Biochemist: A tryptophan sits among alanines and glutamates on one helix of our target, an N-acetyltransferase domain-containing protein. How does this 64-residue minibinder meet it?

Target: MLPTYDAVMVPPSTARLRFRQMTEDDLDVMADLLGDPRVMEFYPSPKTREAARAWIEWNEANYAAHGYGLWIVEDHNNTFIGDCGLTWQQVCGRRELEVGYHVRTELQGRGLATEAAAACRDHARSIGVEHLVAIIHPENVRSQRVAVKIGLSLEAEDSTGGMRRLVYGGNL

Starting binder: MLTREEVEKTVRAVARKILPDPAEAEKQTQSALKMLDLTGQLGKFKKEDLEIYMDGYFRVKKAK

The predicted pose of the binder on its target:
Amino acid sequence: MLPTYDAVMVPPSTARLRFRQMTEDDLDVMADLLGDPRVMEFYPSPKTREAARAWIEWNEANYAAHGYGLWIVEDHNNTFIGDCGLTWQQVCGRRELEVGYHVRTELQGRGLATEAAAACRDHARSIGVEHLVAIIHPENVRSQRVAVKIGLSLEAEDSTGGMRRLVYGGNL
Amino acid sequence: MLTREEVEKTVRAVARKILPDPAEAEKQTQSALKMLDLTGQLGKFKKEDLEIYMDGYFRVKKAK
Repeated sequence: MLPTYDAVMVPPSTARLRFRQMTEDDLDVMADLLGDPRVMEFYPSPKTREAARAWIEWNEANYAAHGYGLWIVEDHNNTFIGDCGLTWQQVCGRRELEVGYHVRTELQGRGLATEAAAACRDHARSIGVEHLVAIIHPENVRSQRVAVKIGLSLEAEDSTGGMRRLVYGGNL
Repeated sequence: MLTREEVEKTVRAVARKILPDPAEAEKQTQSALKMLDLTGQLGKFKKEDLEIYMDGYFRVKKAK
């Protein structure tokens, strides 16, 4: 049971991280993040600036429709870290809520994705979400380790579009 | 899952509900379809979920 609605529903801050909604003012940092081939290694291609703008619009609509989406992740000095959050995905013929994350290349390997994803998992639990997934390329070992560290386990594989993806999941 | 044609019809119906000017509703329908394509979300909705999502999208666009 949720006690009341708050004006802004983002995950609580962590030891190193805080969350906020993305807006059009974040286009430059989002375009740099999603246009970086090292960040986007396991995607078909990095995103153009136009696709990064669409990503922001997608999340603004997610916030309006559901109260969640991918959020901007910053440290406590307002340094941009990446994005992380909760989006609905179609996988294995079902609609599943996915935790997803991208961390700037220079900041990877410091447990920041795990810290952000765990906060998003706890937020999902607090708003009554019953099941959470992470949908991950089979060669993306780092993201698979993040999924395991936040309590998800391998549940299925999805081959939609000819690309095999691992579905890590867990009940909340 | 919805076909591309069913997605377009649903998106247009929601746009026309929220945006009173038919020309603007059609313009924003095409923008929404482009956004869904660029984000890889085209064809990933059942109708009811798409309606909820597009209601949010067009209300954001209307407010701007």

Structural biologist: Its second and third helices lie against that helix, around the target's W58, while its N-terminus reaches a neighboring strand. All the structures and binding changes here are computed, not measured.

Biochemist: Take Y57D/V60I. On the binder's third helix, Y57 rests on the target's A61, and V60 grazes E60 and A64.

Structural biologist: The pair is predicted to weaken binding greatly. No reliable pose emerges. Aspartate near the target's glutamates may be unwelcome, but either edit could be responsible.

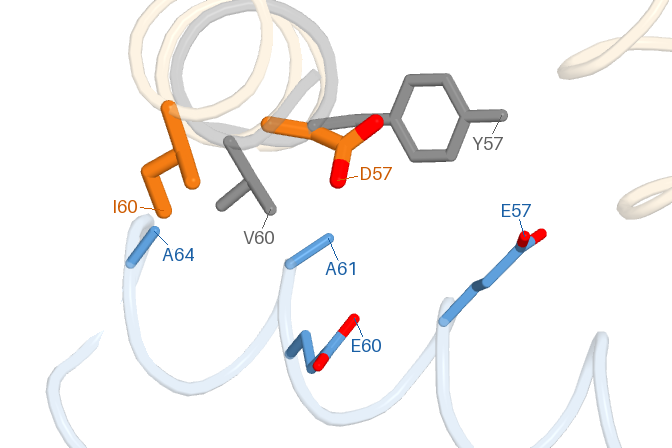
Y57D/V60I laid onto the earlier pose near target E57, E60, A61 and A64, with old side chains gray, new ones orange and target residues blue. Dashes in these pictures mark polar contacts in a single prediction; the discussion ignores those that don't recur across predictions.

Biochemist: What about K64L? That terminal lysine forms salt bridges with the target's E24 and E60.

Structural biologist: This variant is expected to be a much weaker binder. Leucine makes no lasting contact, probably because this acidic patch calls for positive charge.

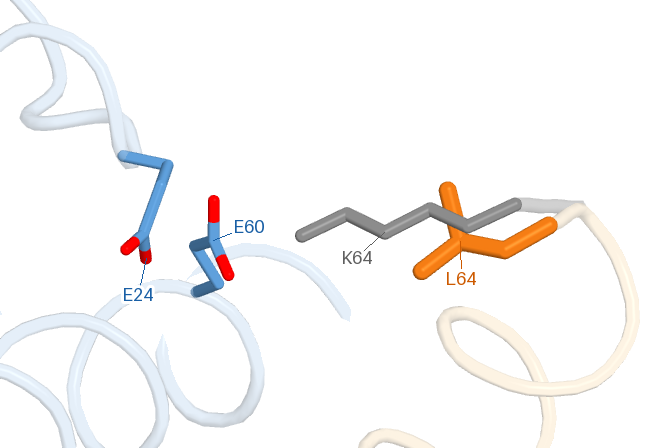
K64L beside target E24 and E60.

Biochemist: And T39S, where the second helix meets the target's A54 and W58?

Structural biologist: It is predicted to weaken binding sharply. Serine touches the same residues, so the contacts don't explain it, though threonine's methyl may make the fit snugger.

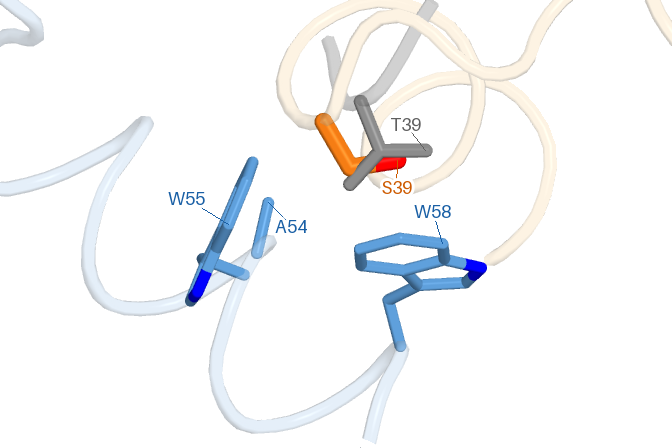
T39S with target A54, W55 and W58.

Biochemist: M1L changes the N-terminal residue, which lies against the target's Q90.

Structural biologist: That is predicted to strengthen binding greatly, and it becomes the incumbent, the best design so far and the basis for further edits. Leucine keeps the same partner; perhaps its less flexible side chain settles there more readily.

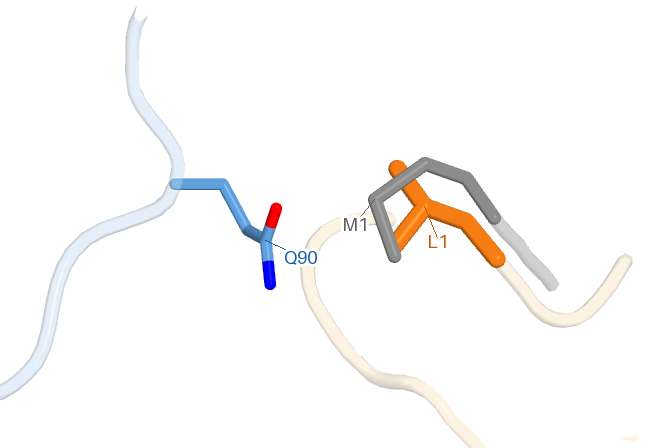
M1L beside target Q90.

Biochemist: In G56I, the third-helix glycine only skims the target's A61, A64 and A65.

Structural biologist: The variant is expected to be a weaker binder. Isoleucine presses on A64 and A65, but binder Y53 shifts from W58 toward A65, and binder D49 loses its salt bridge to target R95. The bulk may displace the helix.

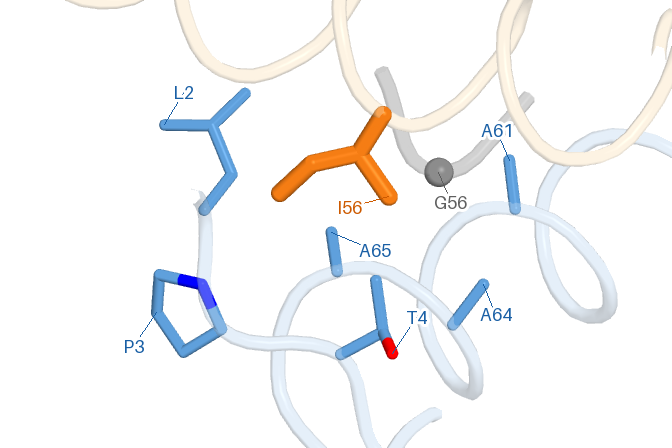
G56I near target A61, A64 and A65.

Biochemist: Consider I52S/Y53R on that helix. I52 brushes the target's A65 and H66; Y53 covers W58, A61 and N62 and hydrogen-bonds to W58's backbone.

Structural biologist: Together they are predicted to weaken binding. Serine stays peripheral, arginine trades tyrosine's contacts for H66, and binder D49 packs less against R95. Uncovering the target helix is a plausible cost, though the edits aren't separated.

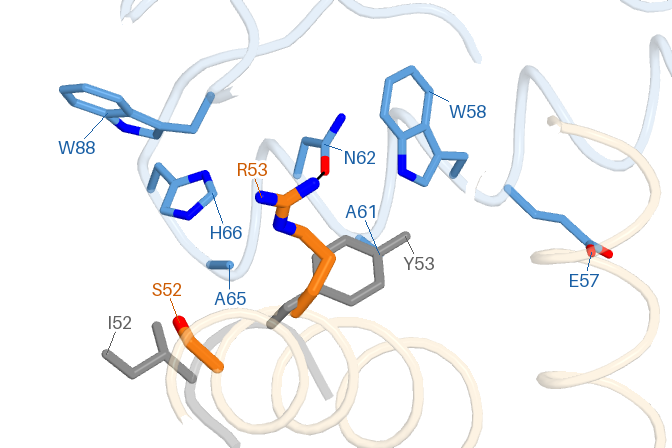
I52S/Y53R near target W58, A61, N62, A65 and H66.

Biochemist: M35Y/T39Q replaces two second-helix residues that both lean on the target's A54 and W58.

Structural biologist: The result is expected to be a far weaker binder, and its pose is uncertain. Two larger side chains may overcrowd that surface.

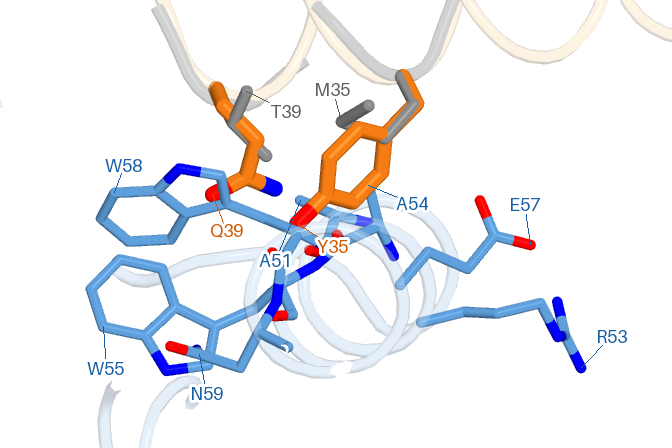
M35Y/T39Q laid onto the earlier pose near target A54, W55 and W58.

Biochemist: How about K34R/L38Q, also on the second helix? K34 pairs with the target's E50, and L38 touches E50 and A54.

Structural biologist: This combination is predicted to weaken binding substantially. Arginine finds no stable partner, while glutamine keeps leucine's neighbors but puts a polar amide against alanine. Either change could matter.

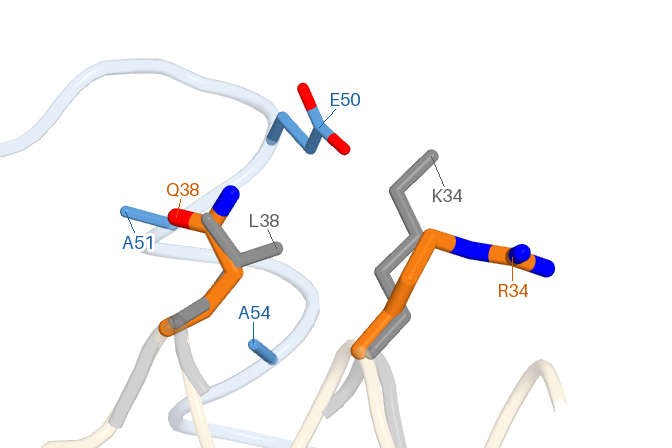
K34R/L38Q with target E50, A51 and A54.

Biochemist: D49K reverses the third-helix charge that pairs with the target's R95.

Structural biologist: It is expected to be a much weaker binder. Lysine still lies against R95, so attraction presumably gives way to repulsion.

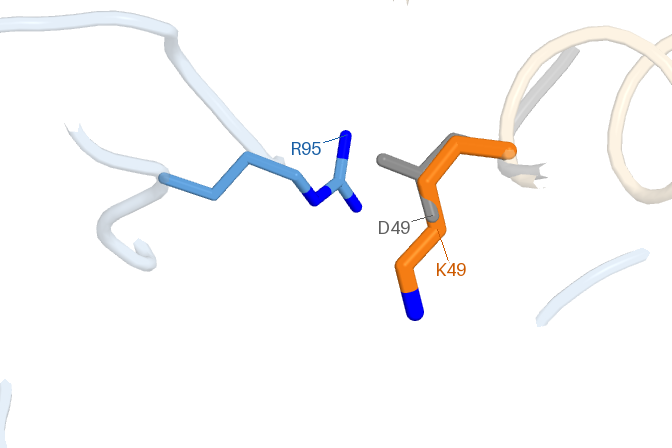
D49K beside target R95.

Biochemist: Then D37E/G56A. D37, on the second helix, has no regular target partner, and G56 just skims A61, A64 and A65.

Structural biologist: These edits are predicted to strengthen binding, and both enter the incumbent. E37 stays clear of the target, while A56 nestles against A64 and A65. The binder's K34 bridge to E50 and V60 contact with E60 lapse. A methyl may fill space where isoleucine was too large, and both new residues favor helices, so the credit is unassigned.

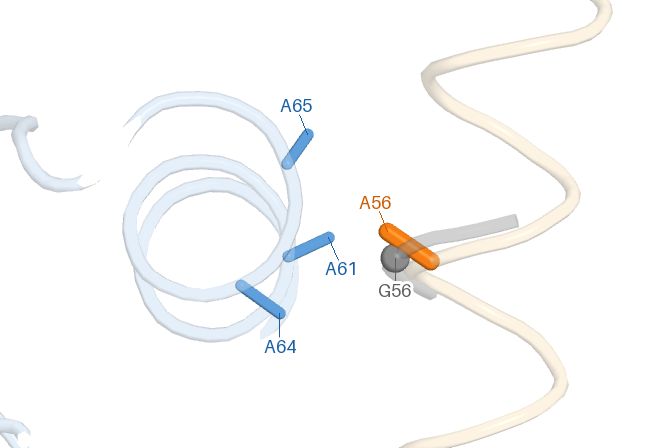
G56A with target A61, A64 and A65.

Biochemist: What of D49N/Y57W? The aspartate bridges to the target's R95, and the tyrosine rests on A61.

Structural biologist: The pair is predicted to weaken binding markedly. Tryptophan adds contact with target E57, and binder K34 regains E50, but asparagine touches R95 without a salt bridge. Losing that charge is a likely cost, consistent with D49K, though tryptophan may contribute.

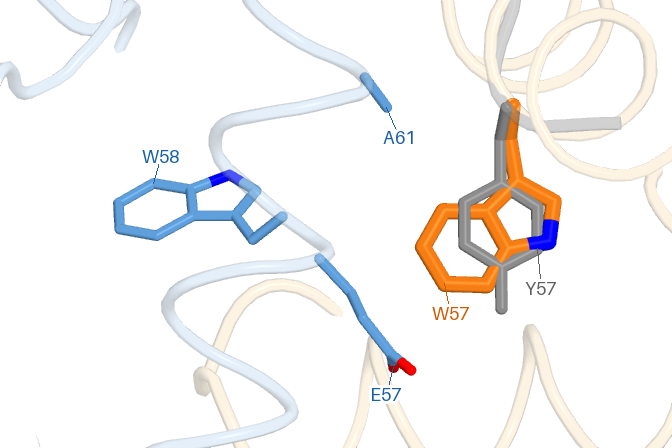
Y57W near target E57, W58 and A61.

Biochemist: And K34R alone, with the lysine now hardly reaching the target's E50?

Structural biologist: It is predicted to leave binding about unchanged, so the incumbent keeps lysine. Arginine does bridge to E50, suggesting that this pairing adds little. That casts suspicion on L38Q in the earlier pair, although the background differs.

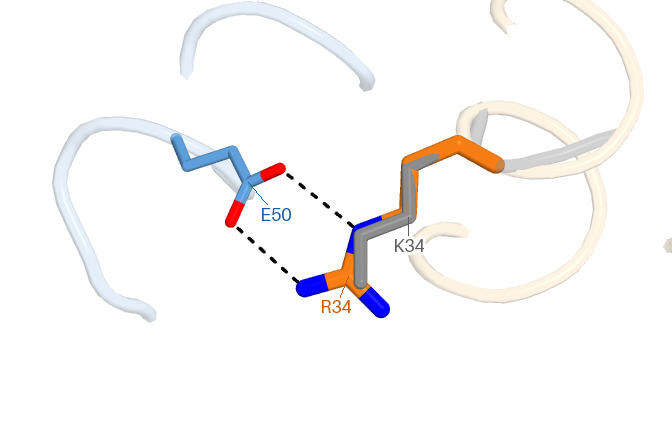
K34R beside target E50.

Biochemist: T39R returns to the threonine against the target's A54 and W58.

Structural biologist: This one is expected to be a far weaker binder. Arginine adds W55, and binder K34 regains E50, but the new charge approaches target K47, and binder Q41 leaves W58. Repulsion and crowding seem likely. Given the serine result, this spot appears particular about size and shape.

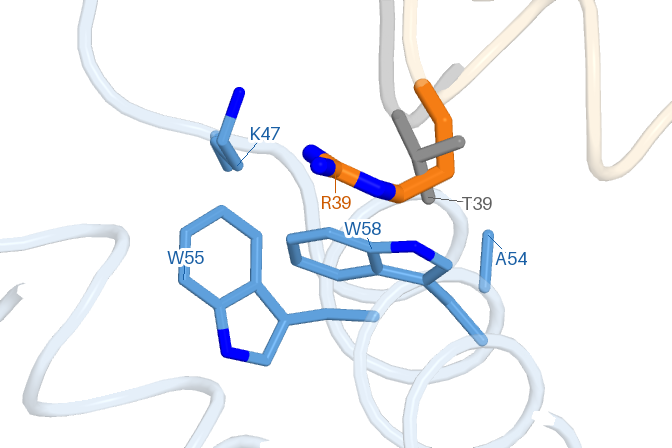
T39R with target K47, A54, W55 and W58.

Biochemist: In Y53F/Y57E, one tyrosine covers the target's W58, A61 and N62 with a backbone hydrogen bond, and the other touches A61.

Structural biologist: The edits are predicted to weaken binding greatly. Both keep their packing partners, and binder M35 reaches target E57, but the hydrogen bond disappears, as does binder K61's salt bridge to E57. Added negative charge beside an acidic helix is a suspect, as with Y57D, though neither is isolated.

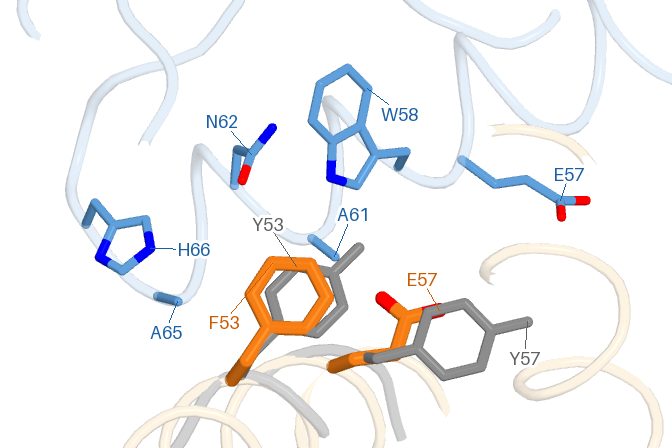
Y53F/Y57E near target E57, W58, A61 and N62.

Biochemist: Take M35W/K44Q. M35 sits on the target's A54 and W58, and K44, in the loop after the second helix, touches Q90.

Structural biologist: That variant is expected to be a much weaker binder. Tryptophan hydrogen-bonds to target E57 and the A54 backbone, and glutamine to the Q90 backbone, with further bonds nearby. Yet binder L38, T39 and Y57 lose contact with A51, W58 and A61, respectively. The large ring may disrupt packing that new hydrogen bonds cannot replace.

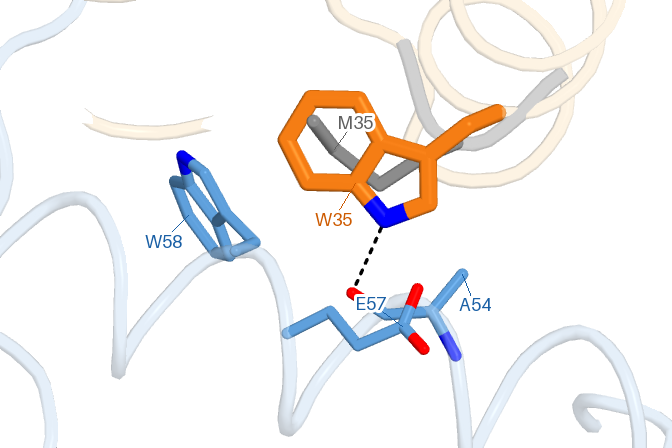
M35W with target A54, E57 and W58.

Biochemist: And K44Q/Y53L? The lysine touches the target's Q90, and the tyrosine has its W58, A61 and N62 contacts.

Structural biologist: This pair is predicted to strengthen binding and joins the incumbent. Q44 lies against Q89 and Q90 and hydrogen-bonds to Q90's backbone. L53 keeps A61 and N62, and binder T39 gains W55. The glutamine may anchor the loop, or leucine may let the helices settle. Either way, tyrosine's hydrogen bond looks dispensable, and M35W becomes the likelier problem in the previous variant.

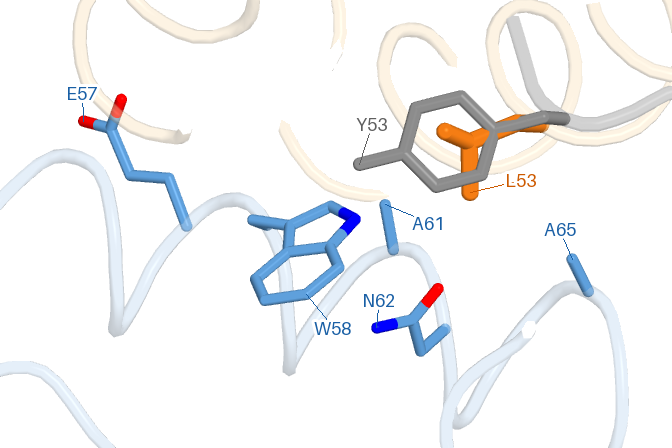
Y53L near target W58, A61, N62 and A65.

Biochemist: Which design is best overall?

Structural biologist: The one carrying M1L/D37E/K44Q/Y53L/G56A. It is expected to be a much stronger binder than the start, and its interface is predicted with confidence.

Final binder: LLTREEVEKTVRAVARKILPDPAEAEKQTQSALKMLELTGQLGQFKKEDLEILMDAYFRVKKAK

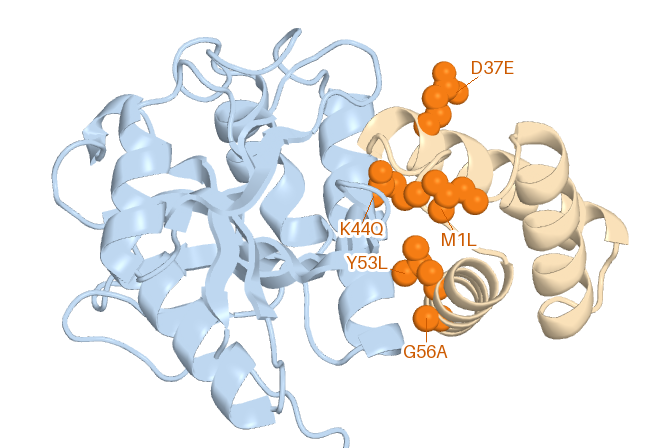
The final complex, with the target pale blue, the binder pale orange and side chains that differ from the start as orange spheres.

Biochemist: So what does this target want from a binder?

Structural biologist: The predictions favor close, largely nonpolar packing along its helix: binder M35, L38 and T39 around target A54 and W58, then L53, a small A56 and Y57 along A61 to A65. At the target's strand, they favor leucine at position 1 and a glutamine at 44 that reaches the Q90 backbone. Charges should be complementary, with binder D49 facing R95 and K64 facing E24 and E60. K61 pairs with target E57, though it is never edited, and the bridge from position 34 seems optional.

They disfavor bulk at 56, serine or arginine at 39, and loss of the native charge at 49 or 64. Aromatics at 35, glutamine at 38 and acids at 57 also look best avoided, but that evidence, like the support for Q44, L53 and A56, comes only from paired edits.